Q: The target is a coiled coil domain-containing protein from Halomonadaceae: MNKRDDFIERMKANLEAWNAEIDILAAKAREAGDEARVKYHDDIERLKQRRDETRELLEELQQTSEAAWGTLRQGLEESWERLRKAFADASSHFK

The starting binder is a nanobody, numbered sequentially: QVQLQESGGGLEQAGDSLRLSCAASGLTSSINVTGWFRQAPGKEREFVAYIHGVGGPTYYTNSVKGRFTISRDNAKNTVYLQMNSLKPEDTAVYYCARSDDFIFEVDEDSFDYWGQGTQVTVSS

Modelled complex:
Amino acid sequence: MNKRDDFIERMKANLEAWNAEIDILAAKAREAGDEARVKYHDDIERLKQRRDETRELLEELQQTSEAAWGTLRQGLEESWERLRKAFADASSHFK
Amino acid sequence: QVQLQESGGGLEQAGDSLRLSCAASGLTSSINVTGWFRQAPGKEREFVAYIHGVGGPTYYTNSVKGRFTISRDNAKNTVYLQMNSLKPEDTAVYYCARSDDFIFEVDEDSFDYWGQGTQVTVSS
Repeated sequence: MNKRDDFIERMKANLEAWNAEIDILAAKAREAGDEARVKYHDDIERLKQRRDETRELLEELQQTSEAAWGTLRQGLEESWERLRKAFADASSHFK
Repeated sequence: QVQLQESGGGLEQAGDSLRLSCAASGLTSSINVTGWFRQAPGKEREFVAYIHGVGGPTYYTNSVKGRFTISRDNAKNTVYLQMNSLKPEDTAVYYCARSDDFIFEVDEDSFDYWGQGTQVTVSS
């Protein structure tokens, strides 16, 4: 398995972990009551948007040529950091 | 303070099985990635496997796929490494490592907490 395939396999596993964490956070927001649910709705939707952006970049990276690999990998890393920060912000409400 | 304690290392013969444990204390974050690295004599420490805290997605280095299984018991705050079909090449000090955040690269710098290590020796 070459290094590119190995990296893609690992990132797919990481994305599965993100999906699971976001689902848990969304469930906590639904259980917190009407006022809290409204307050955190935008945070959860923003998380899902960031996750989708990251997934799309990973799919593009999987299909890209060697010439574009480095640029797309850097973009994926930047998207990953934005997702991580958005999750940390959203999760701070639930401790 | 997060503390990690490995146990379960020992001397085995090739083909045998061994289970390592990594017990965690002082945990403050629901996000975590816990994994195992190993260091053979004269070699750099290398990644073996990790597991995410939620849902349990796992990832393994190619040389252990199909032989090693990483798992988690959340009630005990413990991560296990089940090592089947042991080979002399698996001889190493095995270190448990943990990050309280999602990781992008799988290198030593990505993990914040480390155990002291447990020796695994596999003889022919």

A: All structures and effects here come from comparing computed models of the interface, not from measurements.

Q: What happens with Tyr59→Trp in CDR2 and Phe102→Tyr in CDR3?

A: Predicted affinity decreases. Trp59 still lies against target Glu9 and Arg10, while Tyr102 keeps target Ala17 and Trp18 but loses Glu21. The binder also loses Tyr50's hydrogen bond to target Asn14 and Lys65's salt bridge to target Glu9. The larger rings may shift the fit, though neither edit can be blamed alone.

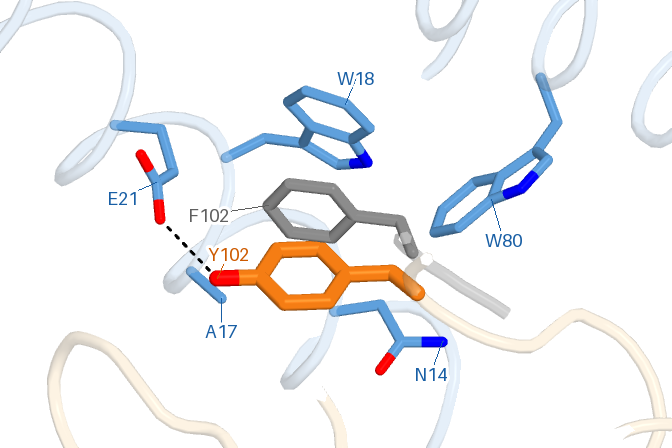
Phe102→Tyr near target Ala17, Trp18 and Glu21, with the old side chain gray, the new one orange and target residues blue. Dashes in these pictures mark polar contacts in a single prediction; the text follows the consensus of the predictions, so the two can differ.

Q: What about Asp101→Tyr with Phe104→Gly, both in CDR3?

A: This candidate underperforms badly in silico. Binder Phe104 nestles among target Phe7, Met11, Leu76, Glu77 and Trp80; glycine keeps only the backbone hydrogen bond to target Arg10, probably leaving that largely hydrophobic patch uncovered. Tyr101 also gives up a salt bridge to target Arg84.

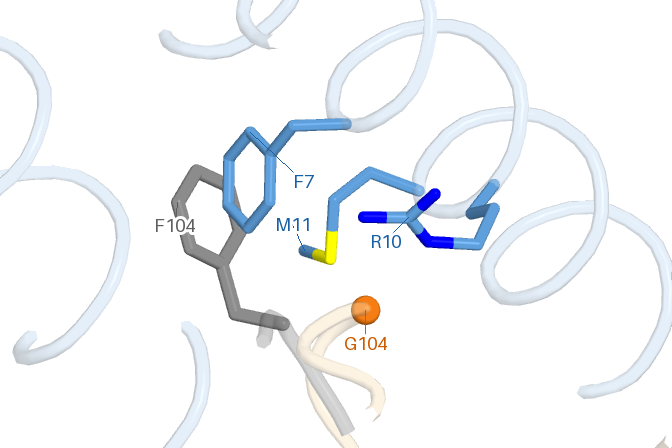
Phe104→Gly near target Phe7, Arg10 and Met11, with the old binder laid onto the new pose.

Q: And Asp101→Tyr alone?

A: The predicted effect is negative. Tyrosine rests against target Arg84 but cannot pair with its charge as aspartate does. The setback is smaller than with both edits, suggesting that removing the binder's Phe104 ring carries its own cost.

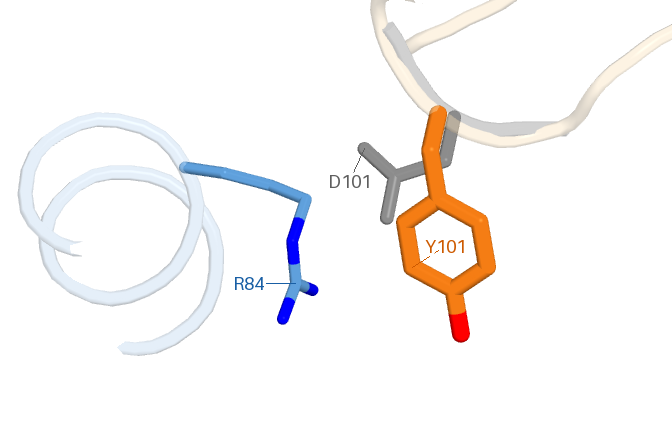
Asp101→Tyr beside target Arg84.

Q: How does Glu105→Trp in CDR3 fare?

A: Predicted affinity decreases sharply. Glutamate forms a salt bridge with target Arg73, whereas the tryptophan candidate cannot be placed reliably on the target. Trading a complementary charge for a bulky ring is a plausible cause.

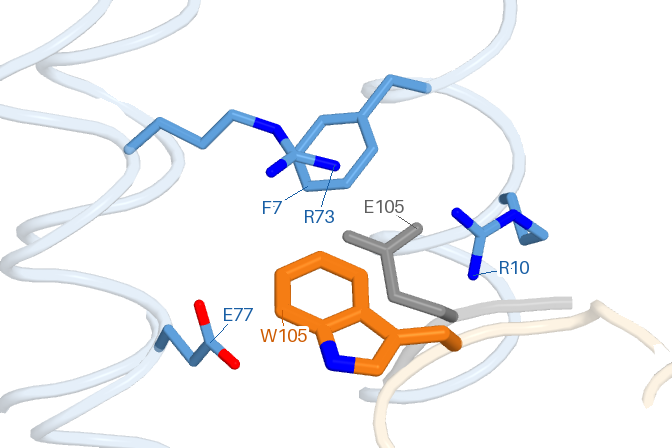
Glu105→Trp laid onto the earlier design's pose, near target Phe7, Arg10, Arg73 and Glu77.

Q: What does Tyr50→Asn do in CDR2?

A: It underperforms the baseline in silico. Tyrosine leans on target Arg10 and hydrogen-bonds to target Asn14, while asparagine makes no consistent contact. It can form hydrogen bonds too, but is probably too short to span this gap.

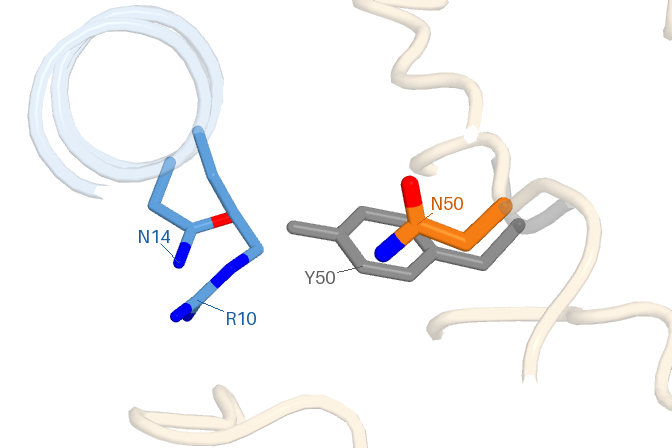
Tyr50→Asn with target Arg10 and Asn14.

Q: What about Asp101→Leu?

A: The predicted effect is strongly negative. Leucine has no charge or polar group to replace aspartate's salt bridge with target Arg84. No dependable binding arrangement emerges, so contacts cannot show why it costs more than tyrosine.

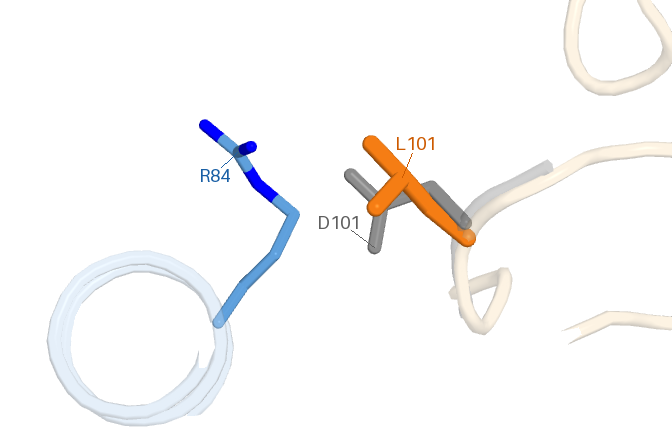
Asp101→Leu beside target Arg84.

Q: What does Ile103→Pro do in CDR3?

A: Predicted affinity increases, and this candidate becomes the baseline. Both residues hydrogen-bond to target Asn14 through the backbone, so the differences lie elsewhere. Binder Ser30 gains a hydrogen bond to target Glu21, Ile31 meets target Trp18 and Phe102 meets target Asn14, although Val54 leaves target Ile24. Proline restricts backbone motion and may hold the loop in a shape that suits the target helix.

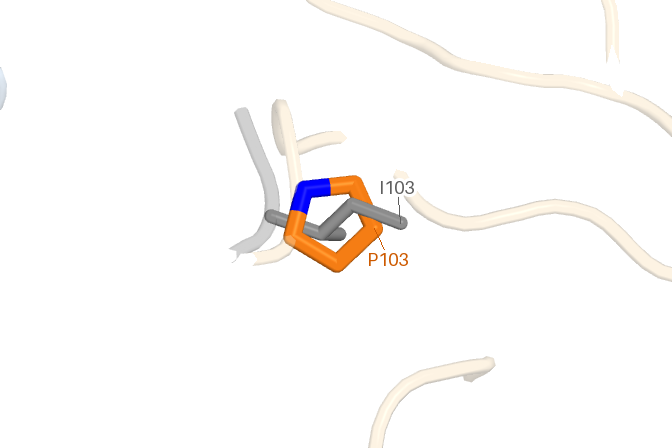
Ile103→Pro, with no target residue close enough to be drawn.

Q: With Pro103 in place, how does Asp101→Gln fare?

A: Predicted affinity is essentially unchanged, so Asp101 stays. Glutamine remains against target Arg84 and replaces the salt bridge with a hydrogen bond. A well-placed polar partner may therefore suffice, although tyrosine and leucine are judged against a different baseline.

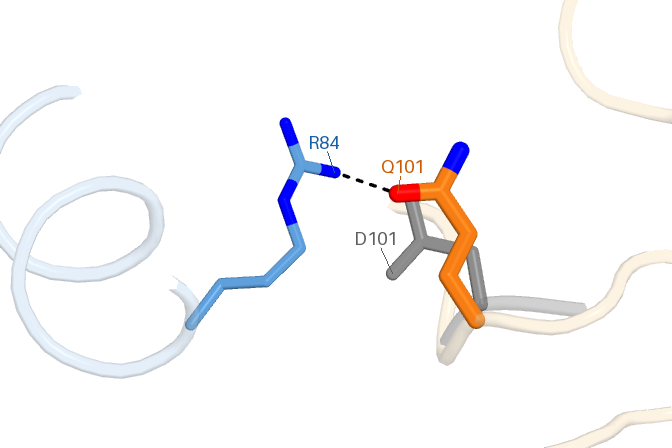
Asp101→Gln beside target Arg84.

Q: And Val106→Gly in CDR3?

A: It underperforms by a wide margin in silico. Valine sits against target Arg10, and with glycine the placement of the binder becomes uncertain. Glycine removes the side chain and frees the backbone, and either could unsettle the loop.

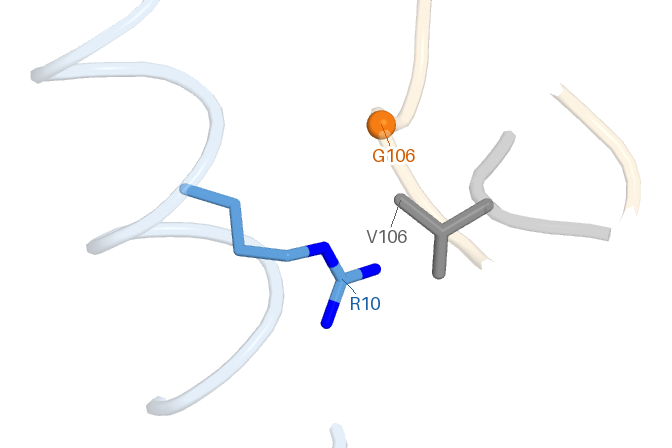
Val106→Gly beside target Arg10.

Q: What happens with Ser30→His in CDR1?

A: The predicted effect is neutral, and the edit is not kept. Serine hydrogen-bonds to target Glu21, which histidine only grazes, and binder Phe102 loses contact with target Asn14. Neither interaction seems decisive.

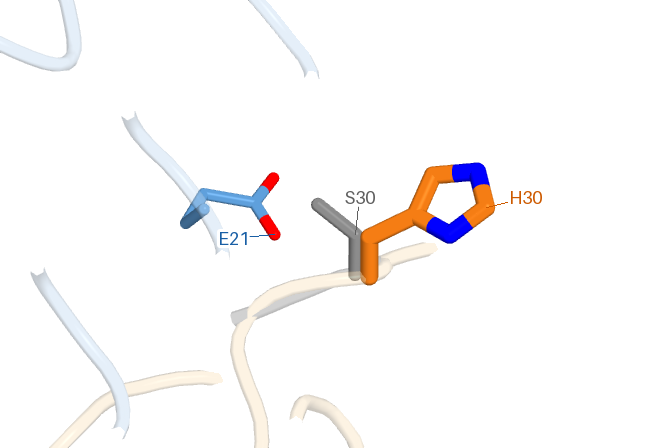
Ser30→His beside target Glu21.

Q: How about Ile31→Met in CDR1 with Phe102→Asn?

A: Predicted affinity decreases steeply. Met31 keeps isoleucine's contacts with target Trp18, Glu21 and Phe87, adding a backbone hydrogen bond to Glu21. Asn102 still touches target Trp18 and bonds to the backbone of target Asn14, but loses the ring's packing against target Ala17 and Glu21. New polar bonds may not repay the lost nonpolar cover, though the two edits' effects cannot be separated.

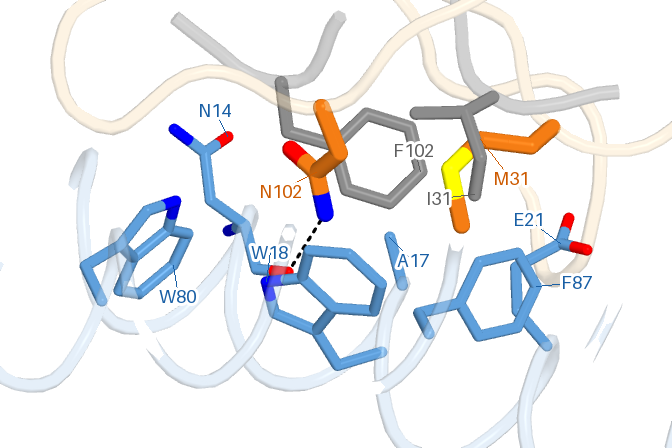
Phe102→Asn and Ile31→Met among target Asn14, Ala17, Trp18, Glu21, Trp80 and Phe87.

Q: What if Ser30→His is paired with Tyr59→Asp?

A: The predicted effect is strongly negative. His30 again only brushes target Glu21. Asp59 loses tyrosine's hold on target Glu9 and Arg10, and binder Tyr50 and Asn62 lose hydrogen bonds to the target. Since His30 alone is neutral, Asp59 is the likely cause: it is short, and its charge may be repelled by target Glu9.

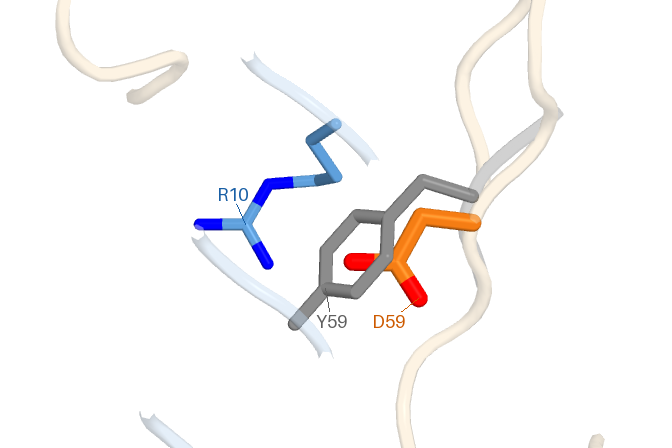
Tyr59→Asp near target Arg10, with the old binder laid onto the new pose.

Q: What does Thr58→Lys do in CDR2?

A: It performs about level with the baseline in silico and is not carried forward. Both side chains merely skim target Ala13, which suggests a peripheral position. Binder Pro103 gains a backbone hydrogen bond to target Arg10, while Phe102 slips off target Asn14.

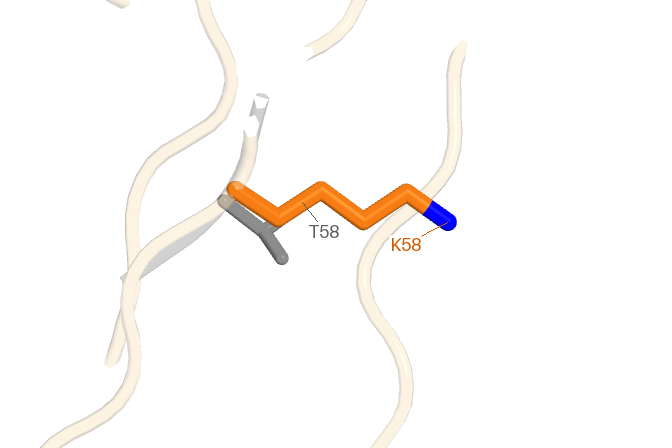
Thr58→Lys, with no target residue near enough to be shown.

Q: And Thr58→Arg together with Val106→Ala?

A: Predicted affinity holds about steady, so the baseline stands. Arg58 hardly reaches target Ala13, like threonine, and Ala106 preserves valine's contact with target Arg10. Set beside the glycine result, this suggests that even a methyl group can be enough at binder position 106.

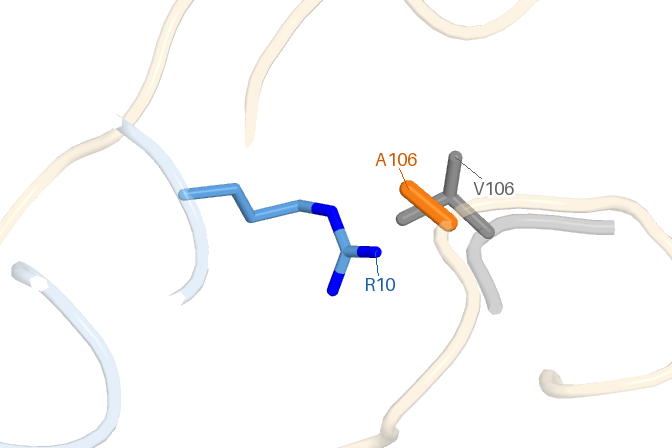
Val106→Ala beside target Arg10.

Q: How does Glu105→Ile fare?

A: It underperforms severely in silico. Isoleucine finds target Phe7 but forfeits the salt bridge to target Arg73, and binder Ser30, Tyr50 and Asn62 lose contacts too. With tryptophan also faring poorly, the acidic group looks more valuable here than added hydrophobic surface.

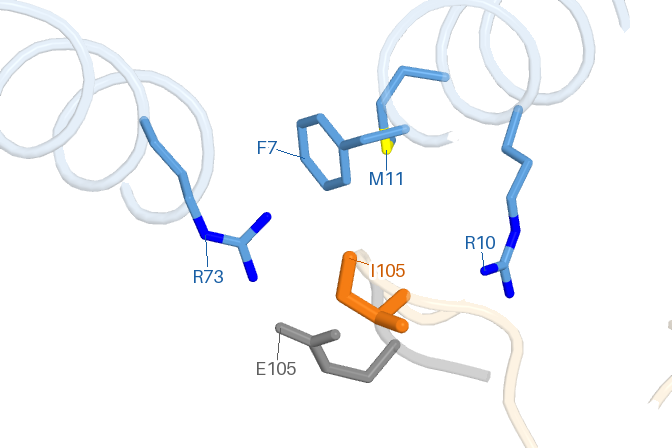
Glu105→Ile near target Phe7, Arg10, Met11 and Arg73.

Q: What about Ser30→Gln with Phe104→Leu?

A: This candidate outperforms the baseline in silico, and both edits are carried forward. Gln30 keeps the hydrogen bond to target Glu21 and also lies against it. Leu104 retains target Met11, Glu77 and Trp80 and the backbone bond to Arg10, while releasing target Phe7, Arg73 and Leu76.

Target Arg10 gains a hydrogen bond from binder Tyr59 and a salt bridge from binder Glu105, though binder Tyr50 and Asn62 lose contacts. A smaller hydrophobic side chain may let the loop settle around that arginine, but the gain could come from either edit.

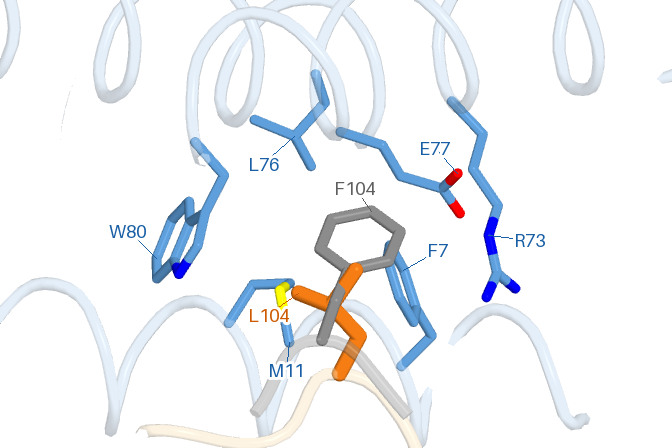
Phe104→Leu among target Phe7, Met11, Arg73, Leu76, Glu77 and Trp80.

Q: What happens with Ile31→Tyr?

A: Predicted affinity decreases greatly. Tyrosine keeps target Glu21 and Phe87 and reaches Ser91, but loses isoleucine's contact with target Trp18. Neighbouring binder Gln30 also loses its grip on target Glu21. The long ring may fit poorly here and displace CDR1.

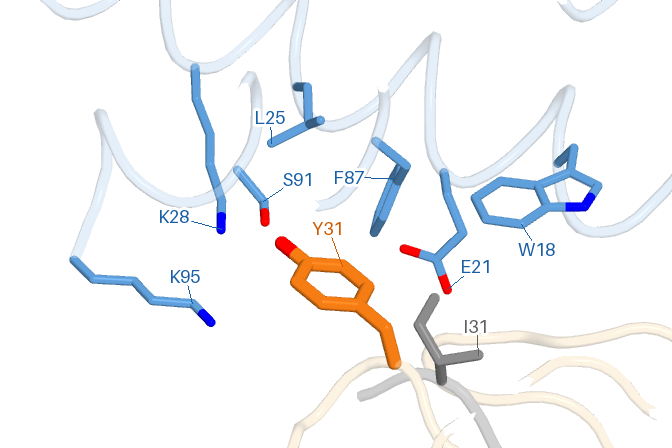
Ile31→Tyr with nearby target residues including Trp18, Glu21, Phe87 and Ser91.

Q: How do Tyr59→Phe and Pro103→Phe fare together?

A: Their predicted effect is strongly negative, and the modelled complex is too uncertain to read. In the baseline, Tyr59 hydrogen-bonds to target Arg10 and the Pro103 backbone to target Asn14. Removing tyrosine's hydroxyl, replacing rigid proline with a bulky residue, or both could be responsible.

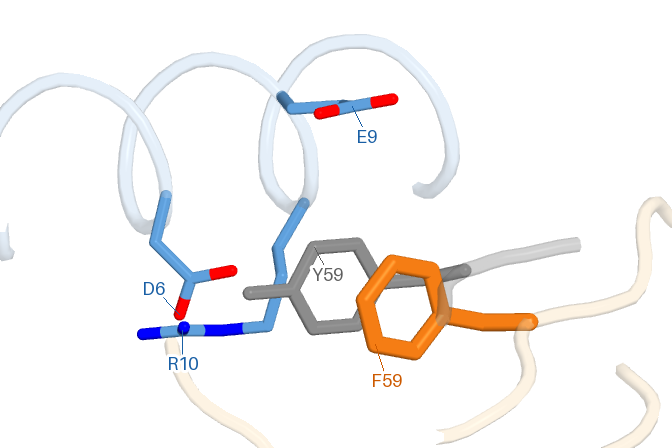
Tyr59→Phe near target Asp6, Glu9 and Arg10.

Q: What does Pro57→Leu do in CDR2?

A: It underperforms in silico. Proline lies across target Ala13, Glu16 and Ala17, whereas leucine touches only Glu16, although binder Tyr50 regains target Arg10. The compact ring probably fits better on the shallow surface formed by the alanines.

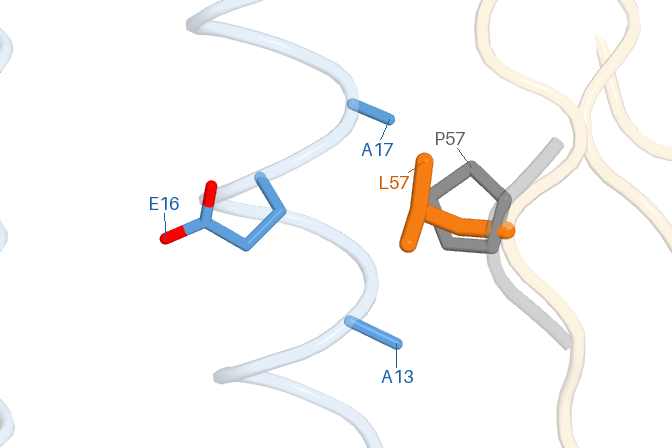
Pro57→Leu against target Ala13, Glu16 and Ala17.

Q: Which design comes out best overall?

A: The one carrying Ser30→Gln, Ile103→Pro and Phe104→Leu. It far outperforms the start in silico, and its interface is predicted with confidence.

Its sequence is: QVQLQESGGGLEQAGDSLRLSCAASGLTSQINVTGWFRQAPGKEREFVAYIHGVGGPTYYTNSVKGRFTISRDNAKNTVYLQMNSLKPEDTAVYYCARSDDFPLEVDEDSFDYWGQGTQVTVSS

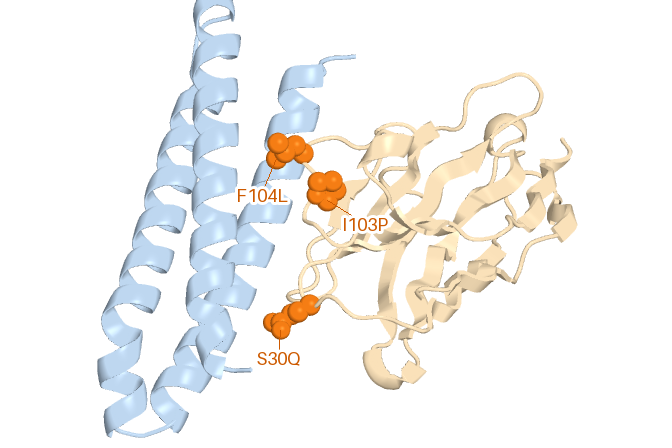
The whole final complex, with the target pale blue, the binder pale orange and side chains that differ from the start as orange spheres.

Q: What does this target want from a binder?

A: The predictions favor a CDR3 with a hydrophobic centre and acidic flanks. Binder Phe102 covers target Ala17 and Trp18, Pro103 probably stiffens the loop, and Leu104 meets target Met11 and Trp80. Glu105 pairs with target Arg10 and Arg73, while aspartate or glutamine at 101 serves target Arg84. Position 106 appears to need at least a small side chain.

In CDR2, they favor Tyr50 reaching target Asn14, compact Pro57 on the helix, and Tyr59 against target Glu9 and Arg10. Binder His52, Val54 and framework Lys65 also make contact, but no edit probes them. In CDR1, Ile31 suits target Trp18 and Phe87. Binder positions 30 and 58 look more tolerant.

The predictions disfavor glycine at 104 or 106, hydrophobic or aromatic replacements for the CDR3 acids, short polar residues at 50 or 59, and tyrosine at 31.